Designing a minibinder for a bacterial guanylate cyclase domain-containing protein

The target is a guanylate cyclase domain-containing protein from bacteria.

Target sequence: MNNHKRKLAAIVFTDIVGFTKLTAENQSEASILLTEQRNLLRPIVDSHGGSWLKEMGDGLLLIFDTVTDAVNCTIKIQEAAMKIEHLILRIGY

Starting binder: MKVFMIRRRIPASPSVSVERVIELARDFVRELKEKYGRLYSLVFAFGEDIDIILIGAVQGPGKEPIEEGSEEYLEIERAFDRFVESIAALQ

Co-folded model of the target and the binder:
């Protein structure tokens, strides 16, 4: 009986350093920071079993099989993002 | 890294637009960061109910650690409740 009528999916959003304020006139700087964000966070998401669905400017759409994995991953993402935010403050954004 | 979490649960409607929920969530997290200066994330769990979890960093650059029950914490909690109401209204 294949009657799993419902599926829990956890979707994680994080606004890492307010990248939305970076506009088209700062697009090359935003691209560099987003690349660093991706390089830092992608391994964390993978190690928690998450799927990297979409980058939404200053945020991420991630999918996990369980809420526990999503929450644990979010905590690690927030720790890593704090390091990126300190970098941005040092370069004067 | 320490976080605080606020969890709400609302009934799910078959007609809810996940894409619209995501757009509202992005706007809300951005607004919180701009106003309170800490990093915020939202976790949604979709099923017969929608669980909505706000996860916020206790610390931030140049910020004192937030305390549960503080005026700032209560402001964030009320803002989150209004956000949850806006998600429910999409249904």
């Amino acid at each position: 009986m294949n009657n799993h009528k419902r599926k829990l999916a956890a979707i994680v959003f994080t606004d890492i350093v307010g990248f939305t304020k970076l506009t088209a006139e700062n697009q090359s700087e935003a691209s560099i920071l987003l690349t660093e964000q991706r390089n830092l966070l992608r391994p964390i998401v993978d190690s928690h079993g998450g799927s990297w669905l979409k980058e939404m400017g200053d945020g991420l759409l991630l999918i996990f099989d369980t809420v526990t994995d999503a929450v644990n991953c979010t905590i690690k993402i927030q720790e890593a993002a704090m390091k990126i935010e300190h970098l941005i403050l040092r370069i004067g954004y | 890294m320490k976080v605080f979490m606020i969890r709400r649960r609302i009934p799910a409607s078959p007609s809810v637009s996940v894409e619209r929920v995501i757009e509202l969530a992005r706007d809300f997290v951005r607004e919180l960061k701009e106003k309170y200066g800490r990093l915020y994330s939202l976790v949604f769990a979709f099923g017969e109910d929608i669980d909505i979890i706000l996860i916020g960093a206790v610390q931030g650059p140049g910020k004192e650690p937030i305390e549960e029950g503080s005026e700032e914490y209560l402001e964030i909690e009320r803002a989150f409740d209004r956000f949850v109401e806006s998600i429910a209204a999409l249904q």

All structures and binding changes here are computed, not measured in the lab.

1. Do I22L, S41A and L42F improve the starting binder? No, predicted binding is far worse, with no reliable placement on the target. In the starting design, our first baseline, Ile22 in the first helix rests against target Phe13, Met56 and Leu61, while Ser41 in the second strand hydrogen-bonds to target Gln78 and the Phe13 backbone. Alanine lacks serine's hydroxyl, a plausible cost, though either other mutation could contribute.

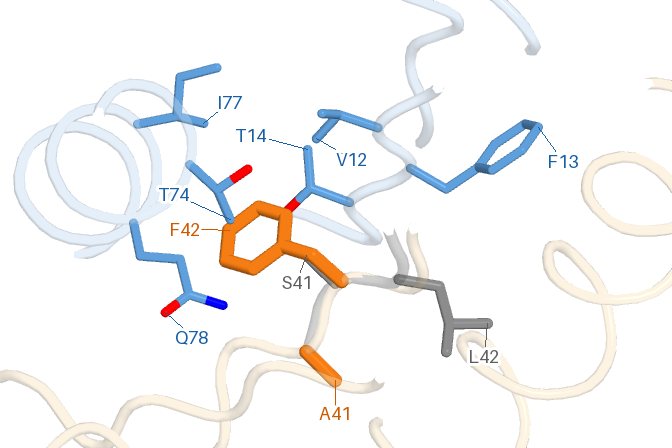
S41A and L42F overlaid on the baseline pose near target Phe13, Thr14 and Gln78, with old side chains gray, new ones orange and target residues blue. Dashes in these pictures mark polar contacts in a single prediction; the text counts only contacts that most of the models share.

2. Do L39V and F44E make a better or a worse binder? A far worse one, by prediction, and its position is uncertain. The baseline's loop residue Leu39 lies against target Gln78 and Ala81, and Phe44 in the second strand grazes target Ala9, Ala10 and Ile11. A charge may be unwelcome beside that nonpolar stretch, or the shorter valine may fit poorly.

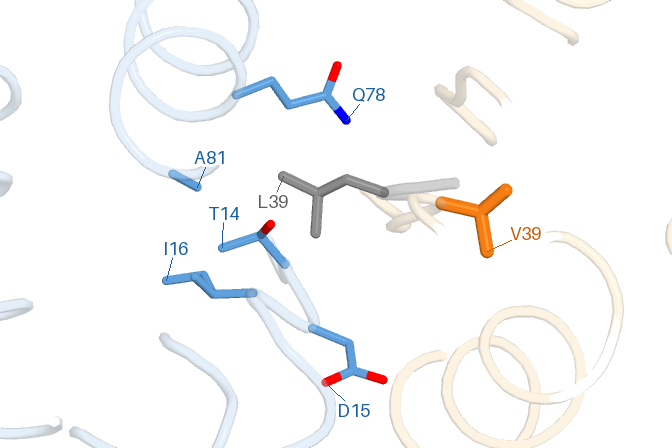
L39V overlaid on the baseline pose, near target Ile16, Gln78 and Ala81.

3. Does binding survive K33R, Y40F and L74E intact? Yes, it is predicted to stay about the same, so the baseline stands. In the first helix, Arg33 keeps lysine's salt bridge to target Glu85 and adds hydrogen bonds to the backbone of target Asp15 and Ile16. The Phe40 backbone bonds to target Thr14, while position 74 remains off the interface. Binder Leu39 loses its bond to target Gln78, perhaps offsetting the gains.

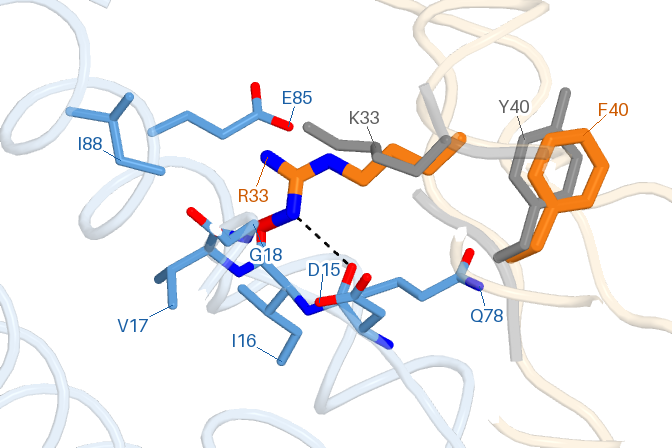
K33R and Y40F with target Asp15, Ile16, Val17 and Glu85.

4. Do I22V and Q59M improve binding? No, they are roughly neutral in the prediction and are not kept. The smaller Val22 holds target Met56 but gives up Phe13 and Leu61, and loop residue 59 only brushes target Met82 either way. Filling that hydrophobic patch seems optional, although a new backbone bond from binder Phe46 to target Leu8 may compensate.

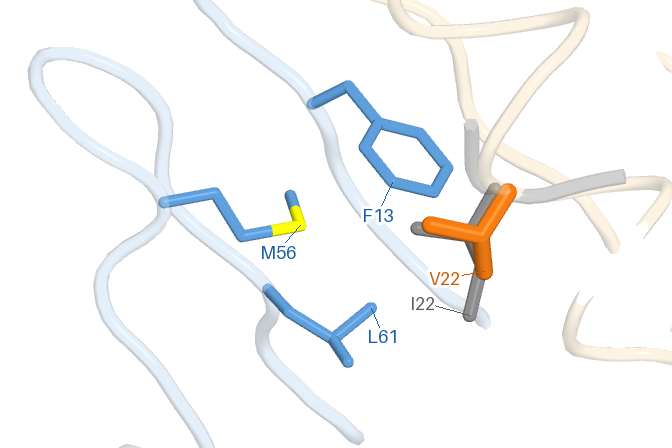
I22V beside target Phe13, Met56 and Leu61.

5. Is the binder better or worse with A25L and L39P? Better, the prediction says, and this becomes the baseline. Pro39 cannot donate a backbone hydrogen bond, and leucine's bond to target Gln78 goes, but the ring nestles against target Ile16, Ala81 and Glu85. Along the adjoining strand, binder Tyr40, Val43 and Ala45 gain contacts with target Thr14, Val12 and Val67, respectively. Leu25 only skims the target Phe13 that alanine leaned on. A stiffer loop may seat the strand better, but neither mutation is tested alone.

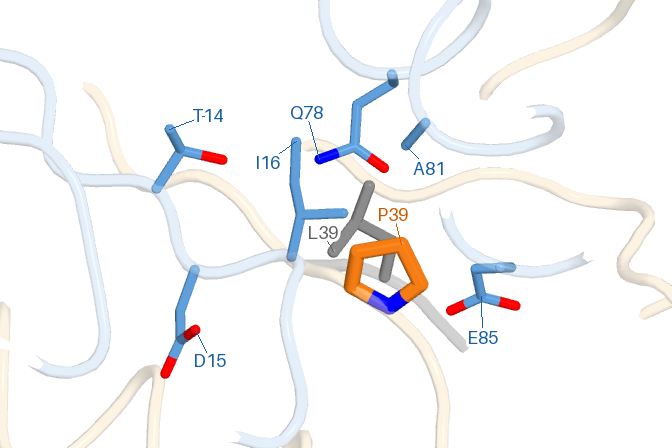
L39P among target Ile16, Gln78, Ala81 and Glu85.

6. Does binding come through L25A and R26K intact? No, it is predicted to weaken. In the first helix, Ala25 regains its contact with target Phe13, but Lys26 loses the one arginine made with that ring. Binder Arg30 also loses its salt bridge to target Asp58. Arginine's flat guanidinium group may suit an aromatic neighbor better than lysine's amine does, though undoing Leu25 could matter too.

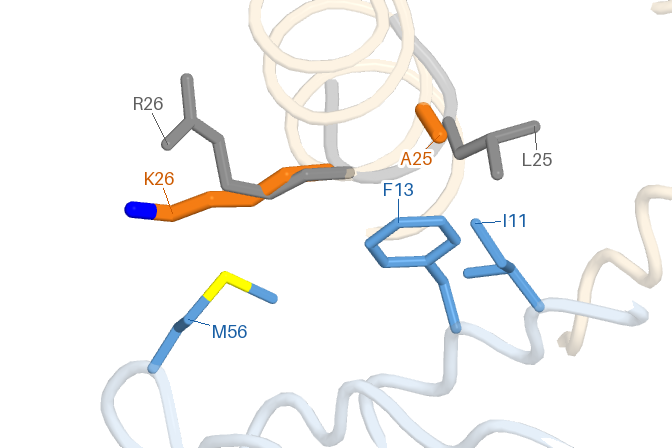
R26K and L25A near target Ile11, Phe13 and Met56.

7. Do R26Y and K33F strengthen binding? No, modelled binding is far worse. Tyr26 leaves target Phe13 for Met56. Phe33 lies against target Asp15 but cannot reproduce lysine's hydrogen bond to the target Ile16 backbone or its salt bridge to Glu85. Binder Pro39 also loses target Ile16 and Ala81, suggesting that the new rings on the helix disturb the neighboring loop.

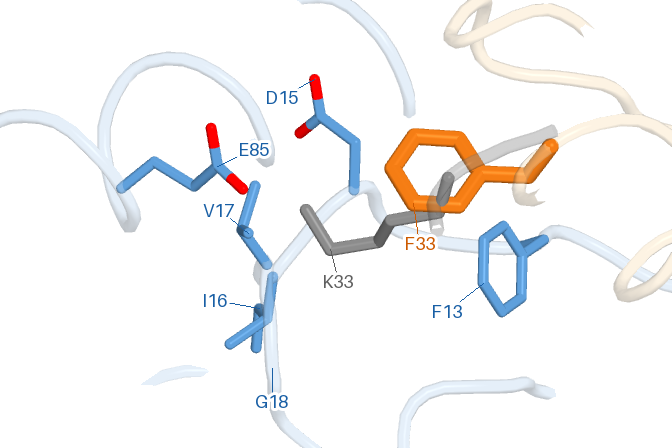
K33F with target Asp15, Ile16 and Glu85.

8. Would K33S, F46D and I55V give a better or a worse binder? Neither: the prediction is comparable, and the baseline stays. Ser33 trades lysine's contacts for a hydrogen bond to target Asp15, so the salt bridge looks dispensable. Asp46 loses phenylalanine's packing against target Ala9 and Ile11 but keeps the backbone bond to Ala9, which needs no ring. In the third strand, Val55 still meets target Thr74 and adds Ile75.

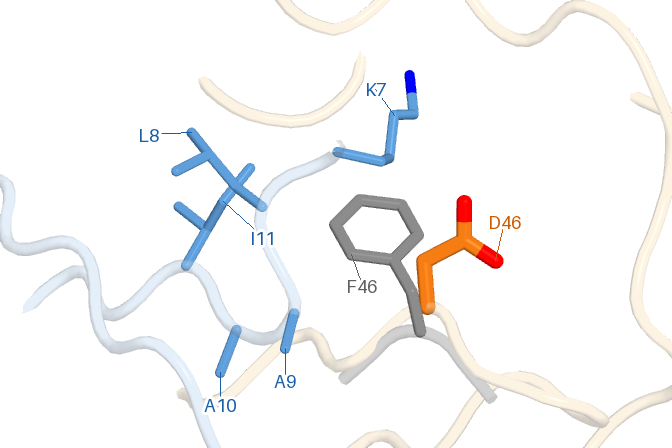
F46D alongside target Leu8, Ala9 and Ile11.

9. Does binding withstand L25A, K33P and S41A? No, it drops sharply in the prediction, and the binder shifts on the target. Ala41 touches target Val12 but forfeits serine's hydrogen bonds to Thr14 and Gln78. Pro33 loses lysine's polar contacts and probably strains its helix, while Ala25 just grazes target Ile11. Both candidates with S41A so far fare badly, which hints that the hydroxyl matters without isolating it.

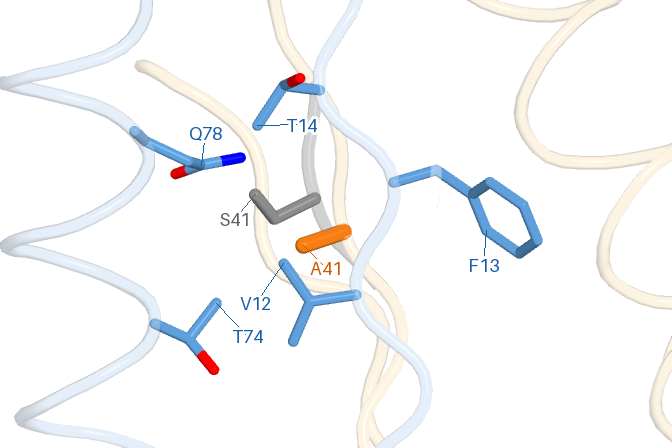
S41A among target Val12, Thr14 and Gln78.

10. Do V18M and R30H improve binding? No, their computed effect is roughly neutral, and neither is kept. Both sit in the first helix. Met18, like valine, hardly reaches target Ile11, and His30 replaces arginine's salt bridge to target Asp58 with a hydrogen bond. A polar partner apparently serves about as well as a charged one here.

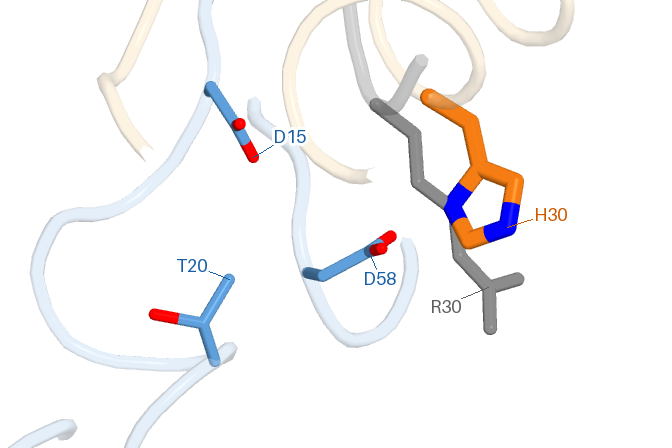
R30H near target Asp15, Thr20 and Asp58.

11. Do M1S, A57N and V58S leave the binder better or worse? Better, as modelled, and all three join the baseline. In the third strand, Asn57 retains alanine's backbone bond to target Gln78 and uses its side-chain amide to add one to that residue's backbone. Ser1 gives up methionine's packing against target Glu79, and loop position 58 has no lasting contact before or after. The extra hydrogen bond is the most visible explanation, though the serines may share the credit.

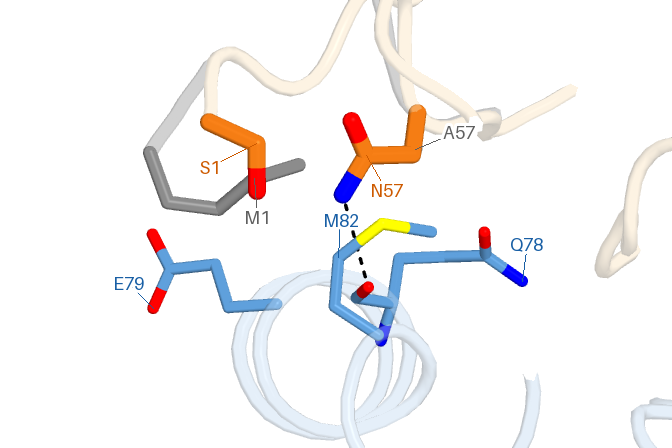
A57N and M1S with target Gln78, Glu79 and Met82.

12. Does binding hold up under L25F and F46Q? Yes, it is expected to be about the same, so the baseline is unchanged. Phe25 settles against target Phe13, which leucine only skimmed. Gln46 loses both the backbone bond to target Ala9 and the packing against Ile11. A gain on the helix may balance a loss on the strand, or both may matter little.

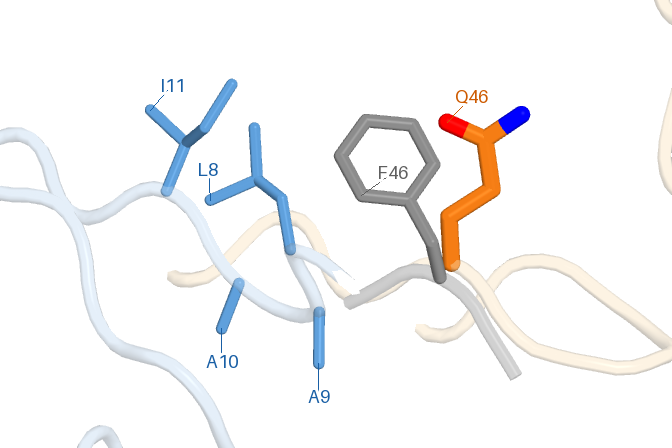
F46Q beside target Leu8, Ala9, Ala10 and Ile11.

13. Do F44L, I55H and G56Y help binding? No, they make predicted binding far worse. Leu44 keeps the backbone bond to target Ile11, but His55 loses target Thr74 while retaining Gln78, and Tyr56 finds no stable partner on the target. Binder Val3 and Met5 both lose target Ile75, and Met5 loses Val71 too. A polar histidine and a bulky replacement for glycine may disrupt how the binder's sheet meets this largely nonpolar helix face.

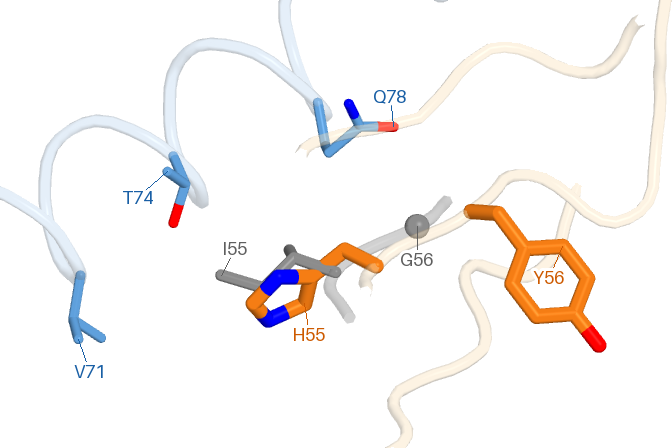
I55H and G56Y near target Val71, Thr74 and Gln78.

14. Is a binder carrying K33P and F44M better or worse? Worse, according to the prediction. Pro33 scarcely reaches target Asp15, and lysine's links to target Ile16 and Glu85 vanish. Met44 preserves the backbone bond to target Ile11. Since serine is tolerated at position 33, the trouble may be proline's poor fit in a helix and its lack of a polar side chain. Losing the ring at 44 could also contribute.

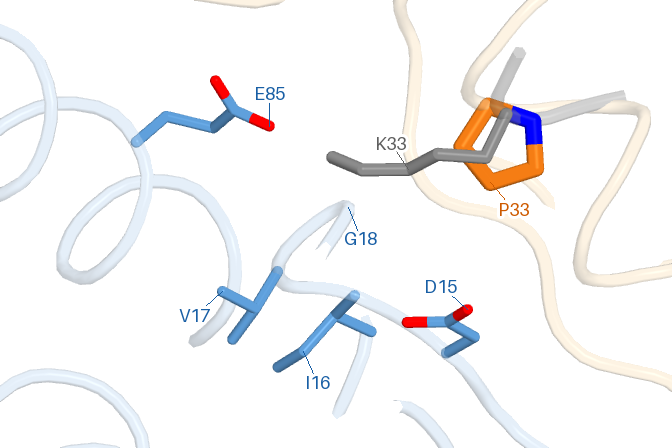
K33P with target Asp15, Ile16 and Glu85.

15. Does binding survive I22K and N57Q? Yes, predicted binding is comparable, and the baseline stays. Lys22 lets go of target Met56 but still touches Leu61, presumably through its hydrocarbon stem. The longer Gln57 hydrogen-bonds to target Gln78 and Glu85 and lies against Met82, while binder Lys33 loses its salt bridge to that glutamate. Either amide seems workable at position 57.

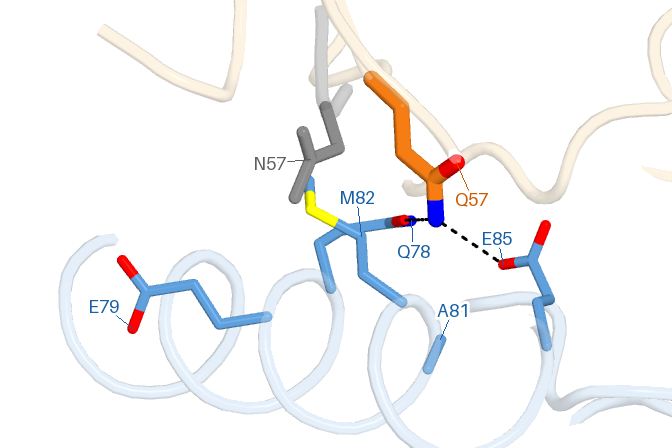
N57Q among target Gln78, Met82 and Glu85.

16. Do I22K and A45P improve binding? No, the computed result is far worse, with no trustworthy bound arrangement. In the baseline, Ile22 contacts target Met56 and Leu61, and Ala45 contacts target Val67. Because the previous candidate tolerates I22K, suspicion falls on proline. Position 45 lies between two residues that pair with the target's backbone, and proline could distort that strand.

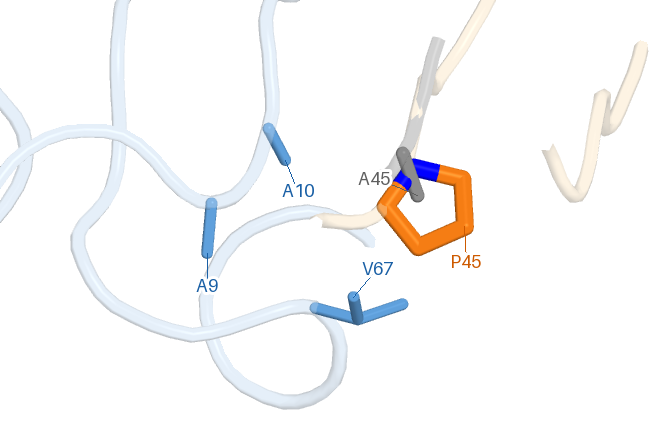
A45P overlaid on the baseline pose, near target Ala9, Ala10 and Val67.

17. Do F44W and I66L produce a better or a worse binder? A better one in the prediction, and both are kept. Trp44 makes the same backbone bond to target Ile11 as phenylalanine, and loop residue 66 stays off the interface, so their own contacts do not explain the gain. Elsewhere, binder Leu25 now packs against target Ile11, Pro39 regains target Ala81, and Tyr40 adds a backbone bond to target Asp15. The effect may be indirect, through packing within the binder.

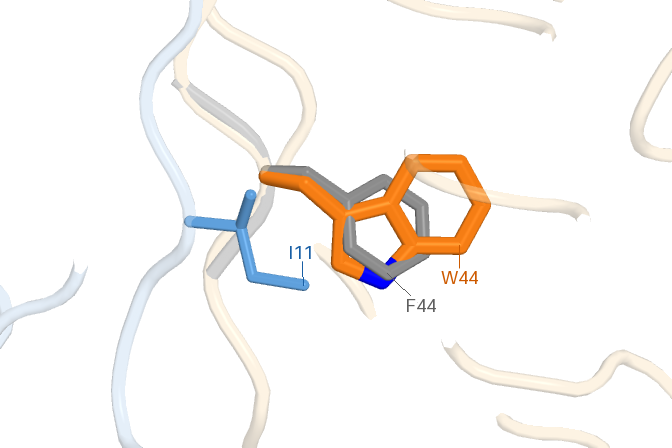
F44W beside target Ile11.

The best design overall is candidate 17, which carries M1S, A25L, L39P, F44W, A57N, V58S and I66L. It is predicted to bind far better than the starting design, and its interface is modelled with confidence.

Final binder: SKVFMIRRRIPASPSVSVERVIELLRDFVRELKEKYGRPYSLVWAFGEDIDIILIGNSQGPGKEPLEEGSEEYLEIERAFDRFVESIAALQ

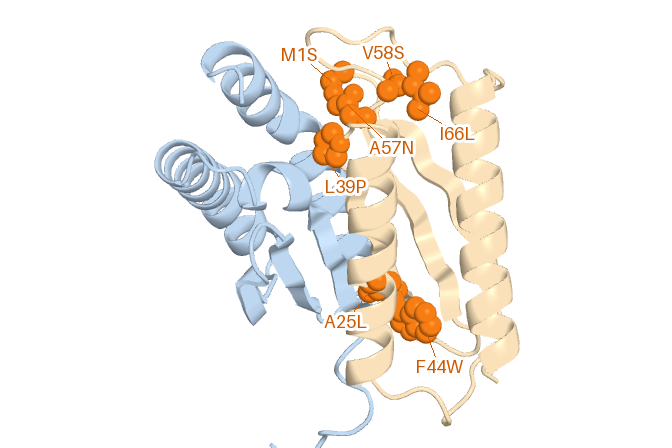
The whole final complex, with the target pale blue, the binder pale orange and side chains that differ from the start as orange spheres.

So what does this target want? The predictions favor a binder strand paired with the target's own: binder residues 40, 42, 44 and 46 make backbone bonds to target Asp15, Phe13, Ile11 and Ala9, respectively. They favor proline in the loop at 39, a small hydroxyl at 41 for target Thr14 and Gln78, and compact nonpolar side chains at 43 and 45. An aromatic ring appears preferable at 44, whereas 46 accepts polar replacements.

Against the target helix running from Val71 to Glu79, the favored designs place hydrophobic residues at binder positions 3, 5 and 55 and an amide at 57, with binder Pro61 covering target Met82 and its neighbors. On the binder's first helix, they have a sizable hydrophobic residue at 25, arginine at 26 against target Phe13, and a hydrogen-bonding side chain at 33. Positions 22 and 30 look more forgiving, and neither starting salt bridge appears essential.

Because the mutations come in groups, each preference is an inference. With that caveat, the predictions argue against proline at binder positions 33 and 45, alanine at 41, aromatic rings at 26 and 33 together, and histidine at 55 combined with a bulky residue at 56.